Client: How does a binder grip a surface of strands and loops, where oily side chains lie beside polar backbone groups that need hydrogen bonds once water is displaced? My target is ecotin from Tatumella, and my binder has 80 residues.

Target: MNKVSATLILLSATMTSTVSLAAPEITDAQLKPYPAASEGMRRYVMVLPPLNNEPQHRVELVIGRKMETDCNRYRLAGRLTEETAKGWGYSYYTVTVQPEVISTRMACTDSQKKTTLVTLPAASQQLIRYNSKLPLVVYAPKDIEVGYRVWQANPQIVPSQVR

Starting binder: HLSEKEIREVFKEAFKEIAKEVKEFAKEVGLEIDPEELDKAIKEVSDEIYKFVQKSEAKNLSPELLKAWIKYNADKLSSQ

Predicted complex (target, then binder):
Amino acid sequence: MNKVSATLILLSATMTSTVSLAAPEITDAQLKPYPAASEGMRRYVMVLPPLNNEPQHRVELVIGRKMETDCNRYRLAGRLTEETAKGWGYSYYTVTVQPEVISTRMACTDSQKKTTLVTLPAASQQLIRYNSKLPLVVYAPKDIEVGYRVWQANPQIVPSQVR
Amino acid sequence: HLSEKEIREVFKEAFKEIAKEVKEFAKEVGLEIDPEELDKAIKEVSDEIYKFVQKSEAKNLSPELLKAWIKYNADKLSSQ
């Protein structure tokens, strides 16, 4: 096994191996490694429930703004940036959102508007490892809502063809 | 505040557990691991994280929490 392969196995084994202690409620001490939110930002904290076989799961952040929308499709523009808690190594995430919302420009025959969650597509481009032992910490502007969706891999491996 | 000896013992315990977990996973998937390559990979990761702990508030954690910190950073470093 070359170095790259052993590294991948280390990664997989460390995520699958522990019999987790009960996941306690988040305390202020557990948040000590993470910076305070800067002005205009909010620190969102999510605690994932323990699962069997957490390495086969990924977390998609769902980041958006509730807005009244017509028949057009709307999305936020911005970035999701992975940061490192200085001196600790733990990851956290920072959301930046551009002031303008991107939309289609269809003529809507129905003038009724509904409140929808207009999401940031960038949040779906980076899936996060499922880890119930650490908080998932996200900083976003105060008018942004933050949640998550869990993905689970199909355990069946489909082999490639050798040609 | 853990002594240098206590920190080294926590590192030894953490990487002993990691090595065991790697071997168990390899057995489950039918993968053979060269023991020398595993030892070399473990040493490289351990040395890097040991340098990091010297500059981290994590050295002030309890032994159990320090072990969790080591395992987290070993996992993160291995993904790079």

Consultant: It has to match both shape and polarity. All structures and binding effects here are computed, and none has been checked by experiment.

Client: What do Glu28Gln and Asn73His do to the starting binder, our first reference?

Consultant: They are expected to reduce affinity. Binder Glu28, in helix 1, has no steady contact, while Asn73, in helix 3, hydrogen-bonds to the backbone of ecotin's Trp88. Histidine may fit that bond poorly, but the variant has no reliable pose to inspect.

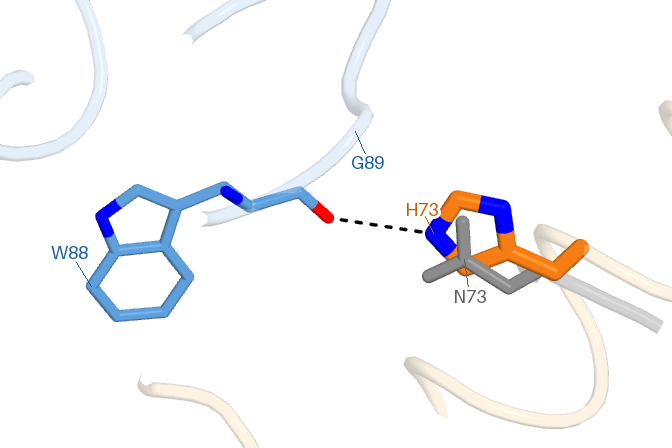
Asn73His near ecotin's Trp88 and Gly89, with the old side chain gray, the new one orange and target residues blue. These views use one predicted model apiece and draw its polar contacts as dashes; the text goes by what most predictions agree on, which may be fewer bonds.

Client: And Trp69Phe with Ser78Ala?

Consultant: This round is expected to hurt badly. In binder helix 3, Trp69 lies against ecotin's Trp88 and Tyr90 and bonds to the former's backbone, while Ser78 meets ecotin's Thr7 and Leu11. Phenylalanine lacks tryptophan's ring NH donor, a possible cause, though the new pose is uncertain.

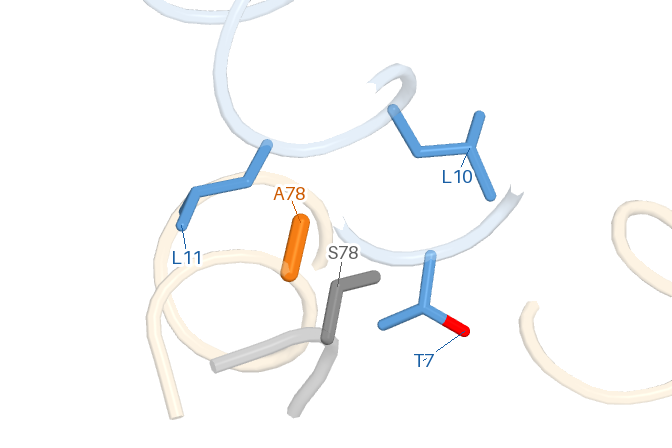
Ser78Ala, overlaid on the earlier pose, beside ecotin's Thr7, Leu10 and Leu11.

Client: What about Glu44Gln, Trp69Leu and Ser78Leu?

Consultant: The modelled interface deteriorates sharply, leaving no dependable pose. Binder Glu44, in helix 2, has no regular partner, so suspicion falls on the other mutations. Leucine at 69 stays hydrophobic but offers neither ring nor donor.

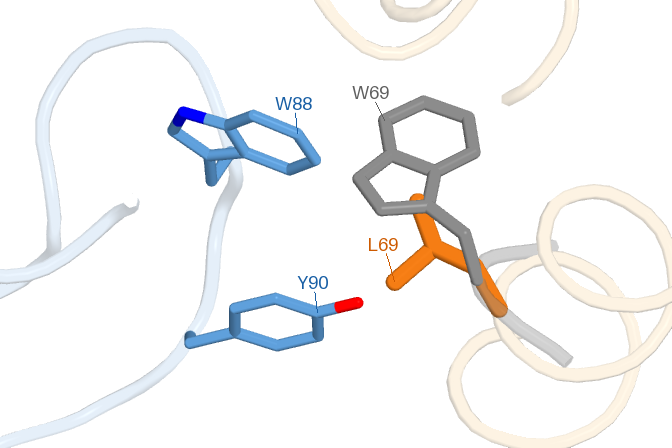
Trp69Leu, overlaid on the earlier pose, beside ecotin's Trp88 and Tyr90.

Client: How does Val22Thr fare with Asn73His?

Consultant: The pair is expected to hurt. Threonine adds polarity where binder Val22, in helix 1, meets ecotin's oily Ile9 and Leu10. Placement is again uncertain, and the recurring histidine is suspect, though never tested alone.

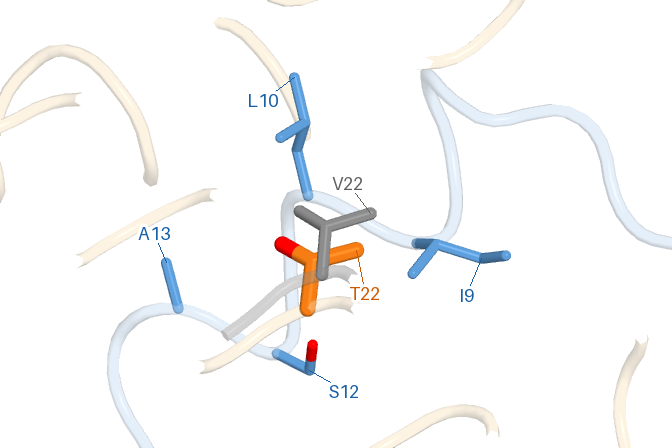
Val22Thr near ecotin's Ile9 and Leu10.

Client: What happens with Phe25Gln, Glu28Gln and Leu65Glu?

Consultant: The modelled interface improves, and this becomes the reference. The pose shifts, and binder position 25, in helix 1, trades ecotin's Ser12 for Ala13. Binder positions 28 and 65 lack steady contacts before and after, so the contacts leave the gain largely unexplained.

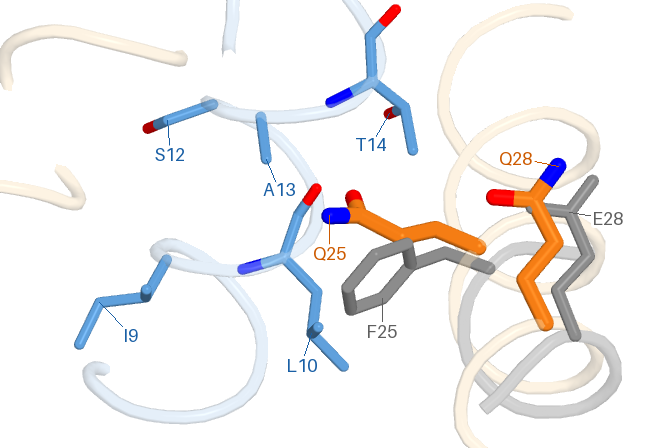
Phe25Gln and Glu28Gln near ecotin's Ser12, Ala13 and Thr14.

Client: From there, Trp69Phe with Lys71His?

Consultant: They are expected to reduce affinity greatly, and no clear pose emerges. Binder Lys71, in helix 3, has no steady contact to lose, which again suggests that the tryptophan's bond and broad ring matter.

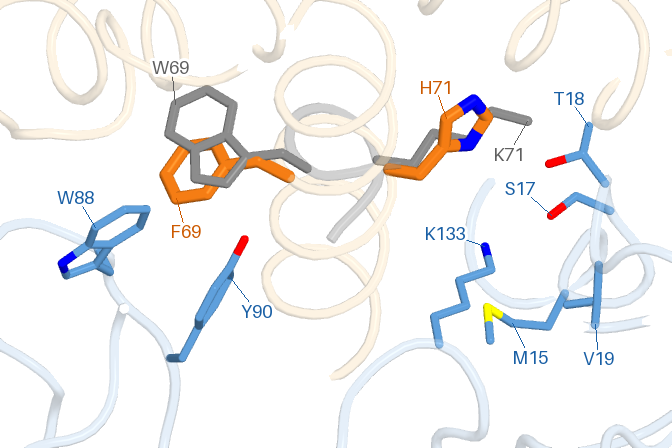
Trp69Phe and Lys71His with ecotin's Trp88, Tyr90 and Lys133.

Client: And Glu21Phe with Ala58Leu?

Consultant: The modelled interface deteriorates severely. Binder Glu21, in helix 1, touches ecotin's Thr14, and Ala58, in a binder loop, rests on ecotin's Trp88. Leucine might crowd that ring, but without a trustworthy pose either enlargement could be responsible.

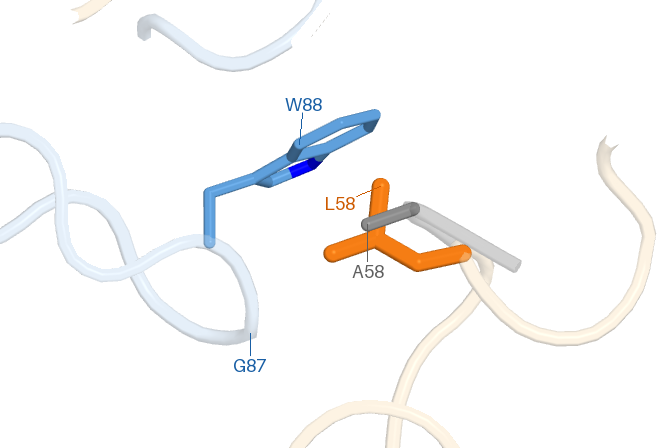
Ala58Leu, overlaid on the earlier pose, beside ecotin's Gly87 and Trp88.

Client: What of Glu21Val with Glu37Ala?

Consultant: These are expected to hurt considerably. Binder position 21 moves from ecotin's Thr14 to Ser17, and binder Ile18 takes over the old contact. In helix 2, alanine removes Glu37's salt bridge to ecotin's Lys3, while binder Glu57 loses its bridge to ecotin's Lys32. The lost charge pairing may outweigh the new packing.

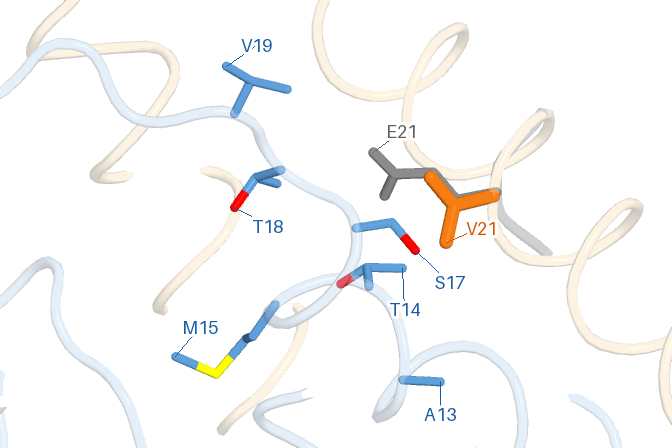
Glu21Val near ecotin's Thr14 and Ser17.

Client: How about Val22Thr, Ser78Ala and Ser79Asn?

Consultant: Predicted affinity is about unchanged, so the reference stays. In a shifted pose, binder Thr22 gains a bond to the backbone of ecotin's Leu10, position 78 exchanges ecotin's Leu8 for Leu11, and neighboring position 79 still only grazes the target. The rearrangement apparently brings no net benefit.

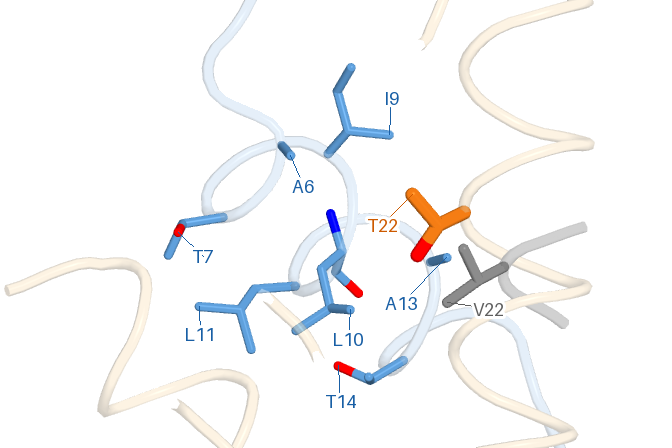
Val22Thr among ecotin's Ile9, Leu10 and Leu11.

Client: What comes of Val29Ala with Ala68Val?

Consultant: They are expected to enhance affinity greatly, giving a new reference. Both positions start without steady contacts. Now binder Val68, in helix 3, nestles against ecotin's Lys133 and Leu134, and Ala29, in helix 1, brushes ecotin's Pro155 and Ile157. The pose shifts, and binder Asp75 gains packing against ecotin's Arg129. Valine's extra methyl groups plausibly fill a gap, though the credit belongs to the pair.

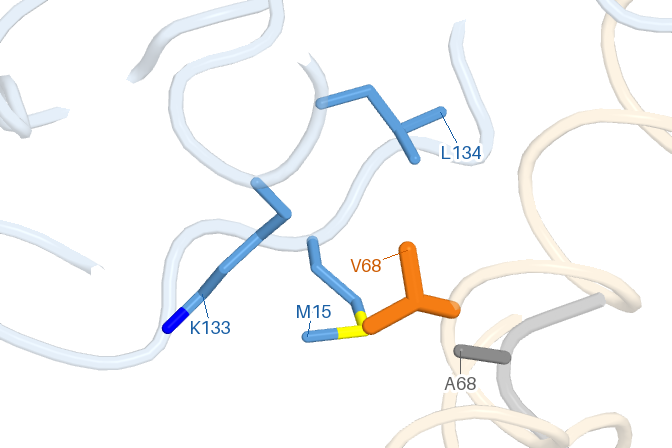
Ala68Val beside ecotin's Lys133 and Leu134.

Client: Next, Tyr72Phe with Ser78Pro?

Consultant: The modelled interface deteriorates markedly, with no convincing pose. Binder Tyr72, in helix 3, lies against ecotin's Tyr90 and Leu134 and hydrogen-bonds to its Ser91. Phenylalanine removes the hydroxyl, while proline at the lightly engaged position 78 may distort the helix end.

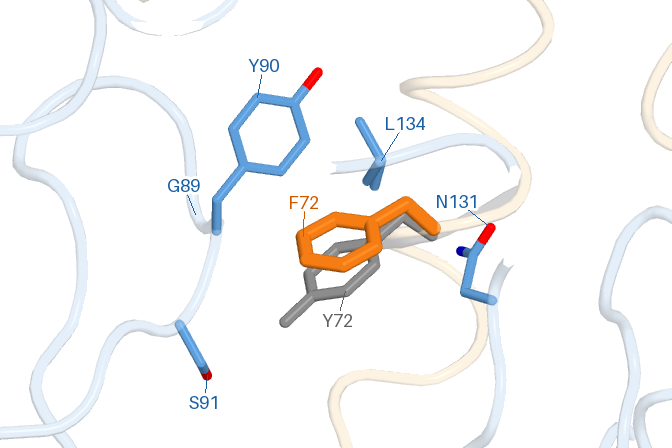
Tyr72Phe, overlaid on the earlier pose, with ecotin's Tyr90, Ser91 and Leu134.

Client: And Ala29Val, Leu31Asn and Asn73Ser?

Consultant: Together they are expected to hurt greatly. Binder position 29 regains its bulk, loop residue 31 turns polar where it meets ecotin's Ile157, and serine may be too short to reach the backbone of ecotin's Trp88. The pose is too uncertain to separate these explanations.

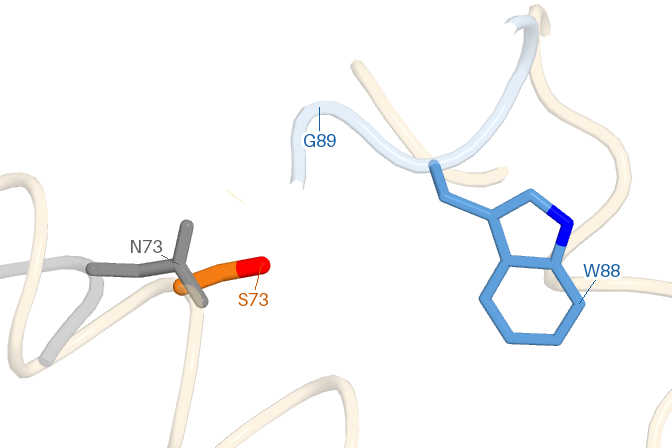
Asn73Ser near ecotin's Trp88 and Gly89.

Client: What do Gln25Glu, Glu57Phe and Asp75Thr do?

Consultant: A large reduction in affinity is expected. In the reference, these binder residues contact ecotin's Pro55, Trp88 and Arg129, respectively. Threonine cannot keep aspartate's salt bridge, but every mutation here alters charge, and the variant's placement is unresolved.

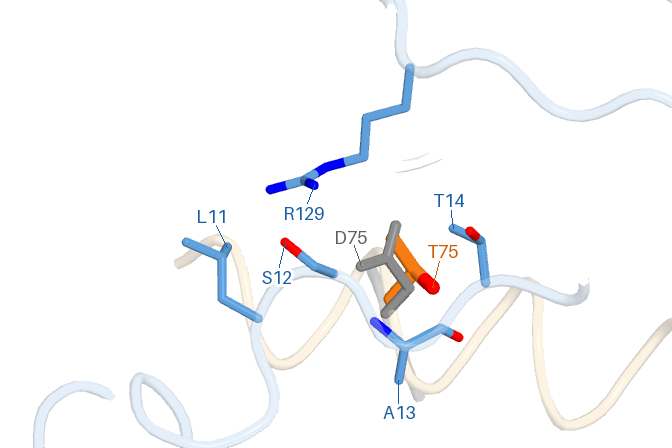
Asp75Thr, overlaid on the earlier pose, near ecotin's Arg129.

Client: How do Ser56Gln and Ser78Asn compare with the reference?

Consultant: They are expected to hurt substantially. Ser56, in a binder loop, bonds to the backbone of ecotin's Gly87, whereas Ser78 only skims ecotin's N-terminal segment. Longer glutamine may overshoot that bond, though no reliable pose confirms it.

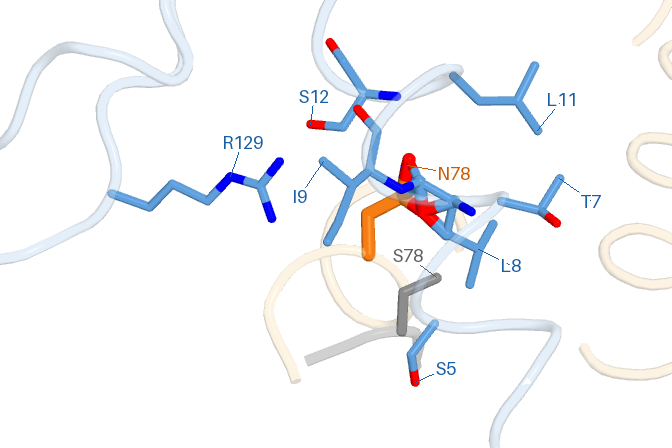
Ser78Asn near ecotin's Thr7, Leu8 and Leu11.

Client: And Val22Thr with Ser79Asn?

Consultant: This pair is expected to help and is carried forward. Binder position 22 gives up its contact with ecotin's Leu10, and position 79 grazes ecotin's Arg129 as before, so the contacts do not explain the gain. The earlier neutral round includes Ser78Ala and uses another reference, and either difference could matter.

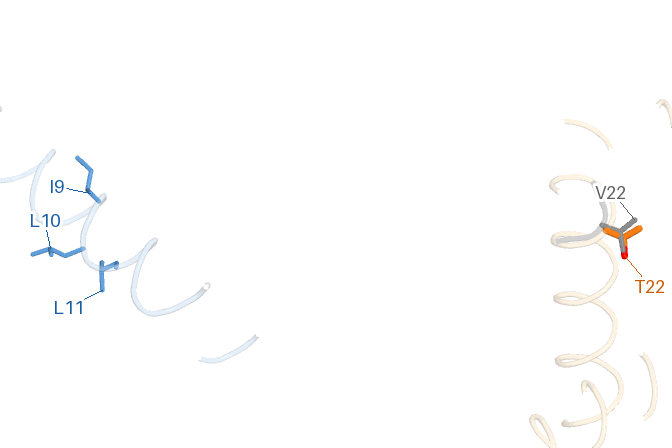
Val22Thr beside ecotin's Ile9, Leu10 and Leu11.

Client: What about Gln25Val, Trp69Tyr and Asn73Leu?

Consultant: The modelled interface deteriorates steeply, without a credible pose. In the reference, binder Gln25 bonds to ecotin's Asn53, and binder Trp69 and Asn73 bond to the backbone of ecotin's Trp88. Valine and leucine side chains cannot hydrogen-bond, and tyrosine places its donor differently, so lost polar pairing is a likely cause.

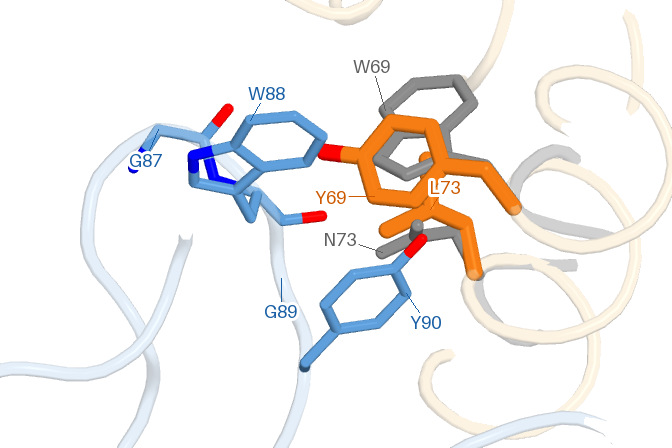
Trp69Tyr and Asn73Leu, overlaid on the earlier pose, with ecotin's Trp88 and Tyr90.

Client: Which design is best overall?

Consultant: The one carrying Val22Thr, Phe25Gln, Glu28Gln, Val29Ala, Leu65Glu, Ala68Val and Ser79Asn. Its interface is confidently modelled, and the mutations together are expected to enhance affinity greatly over the start.

Final binder: HLSEKEIREVFKEAFKEIAKETKEQAKQAGLEIDPEELDKAIKEVSDEIYKFVQKSEAKNLSPEELKVWIKYNADKLSNQ

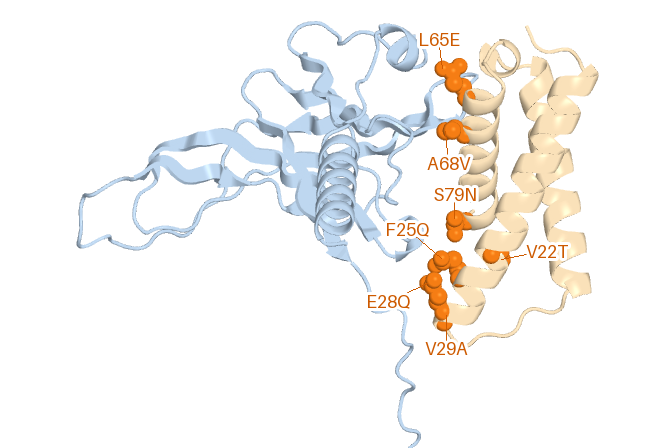
The final complex, with ecotin pale blue, the binder pale orange and side chains that differ from the start as orange spheres.

Client: So what does this target want from a binder?

Consultant: The predictions favor a helix 3 that combines packing with hydrogen bonds along ecotin's Trp88 to Ser91. That means aromatics with donors at binder Trp69 and Tyr72, an amide at Asn73 and a long donor at Lys76. Alongside them, compact, hydrophobic Val68 meets ecotin's Lys133 and Leu134, and acidic Asp75 pairs with its Arg129.

Binder Phe52, small Ala58 and Leu61 surround ecotin's Trp88, while short, polar Ser56 bonds to ecotin's Gly87 and acidic Glu57 pairs with its Lys32. The binder amides Gln25 and Gln28 both reach ecotin's Asn53.

The predictions disfavor replacing binder Trp69 or Asn73, removing the Tyr72 hydroxyl or the salt-bridging acids, and enlarging loop positions 56 to 58. Each warning is an inference, because these mutations always come with others.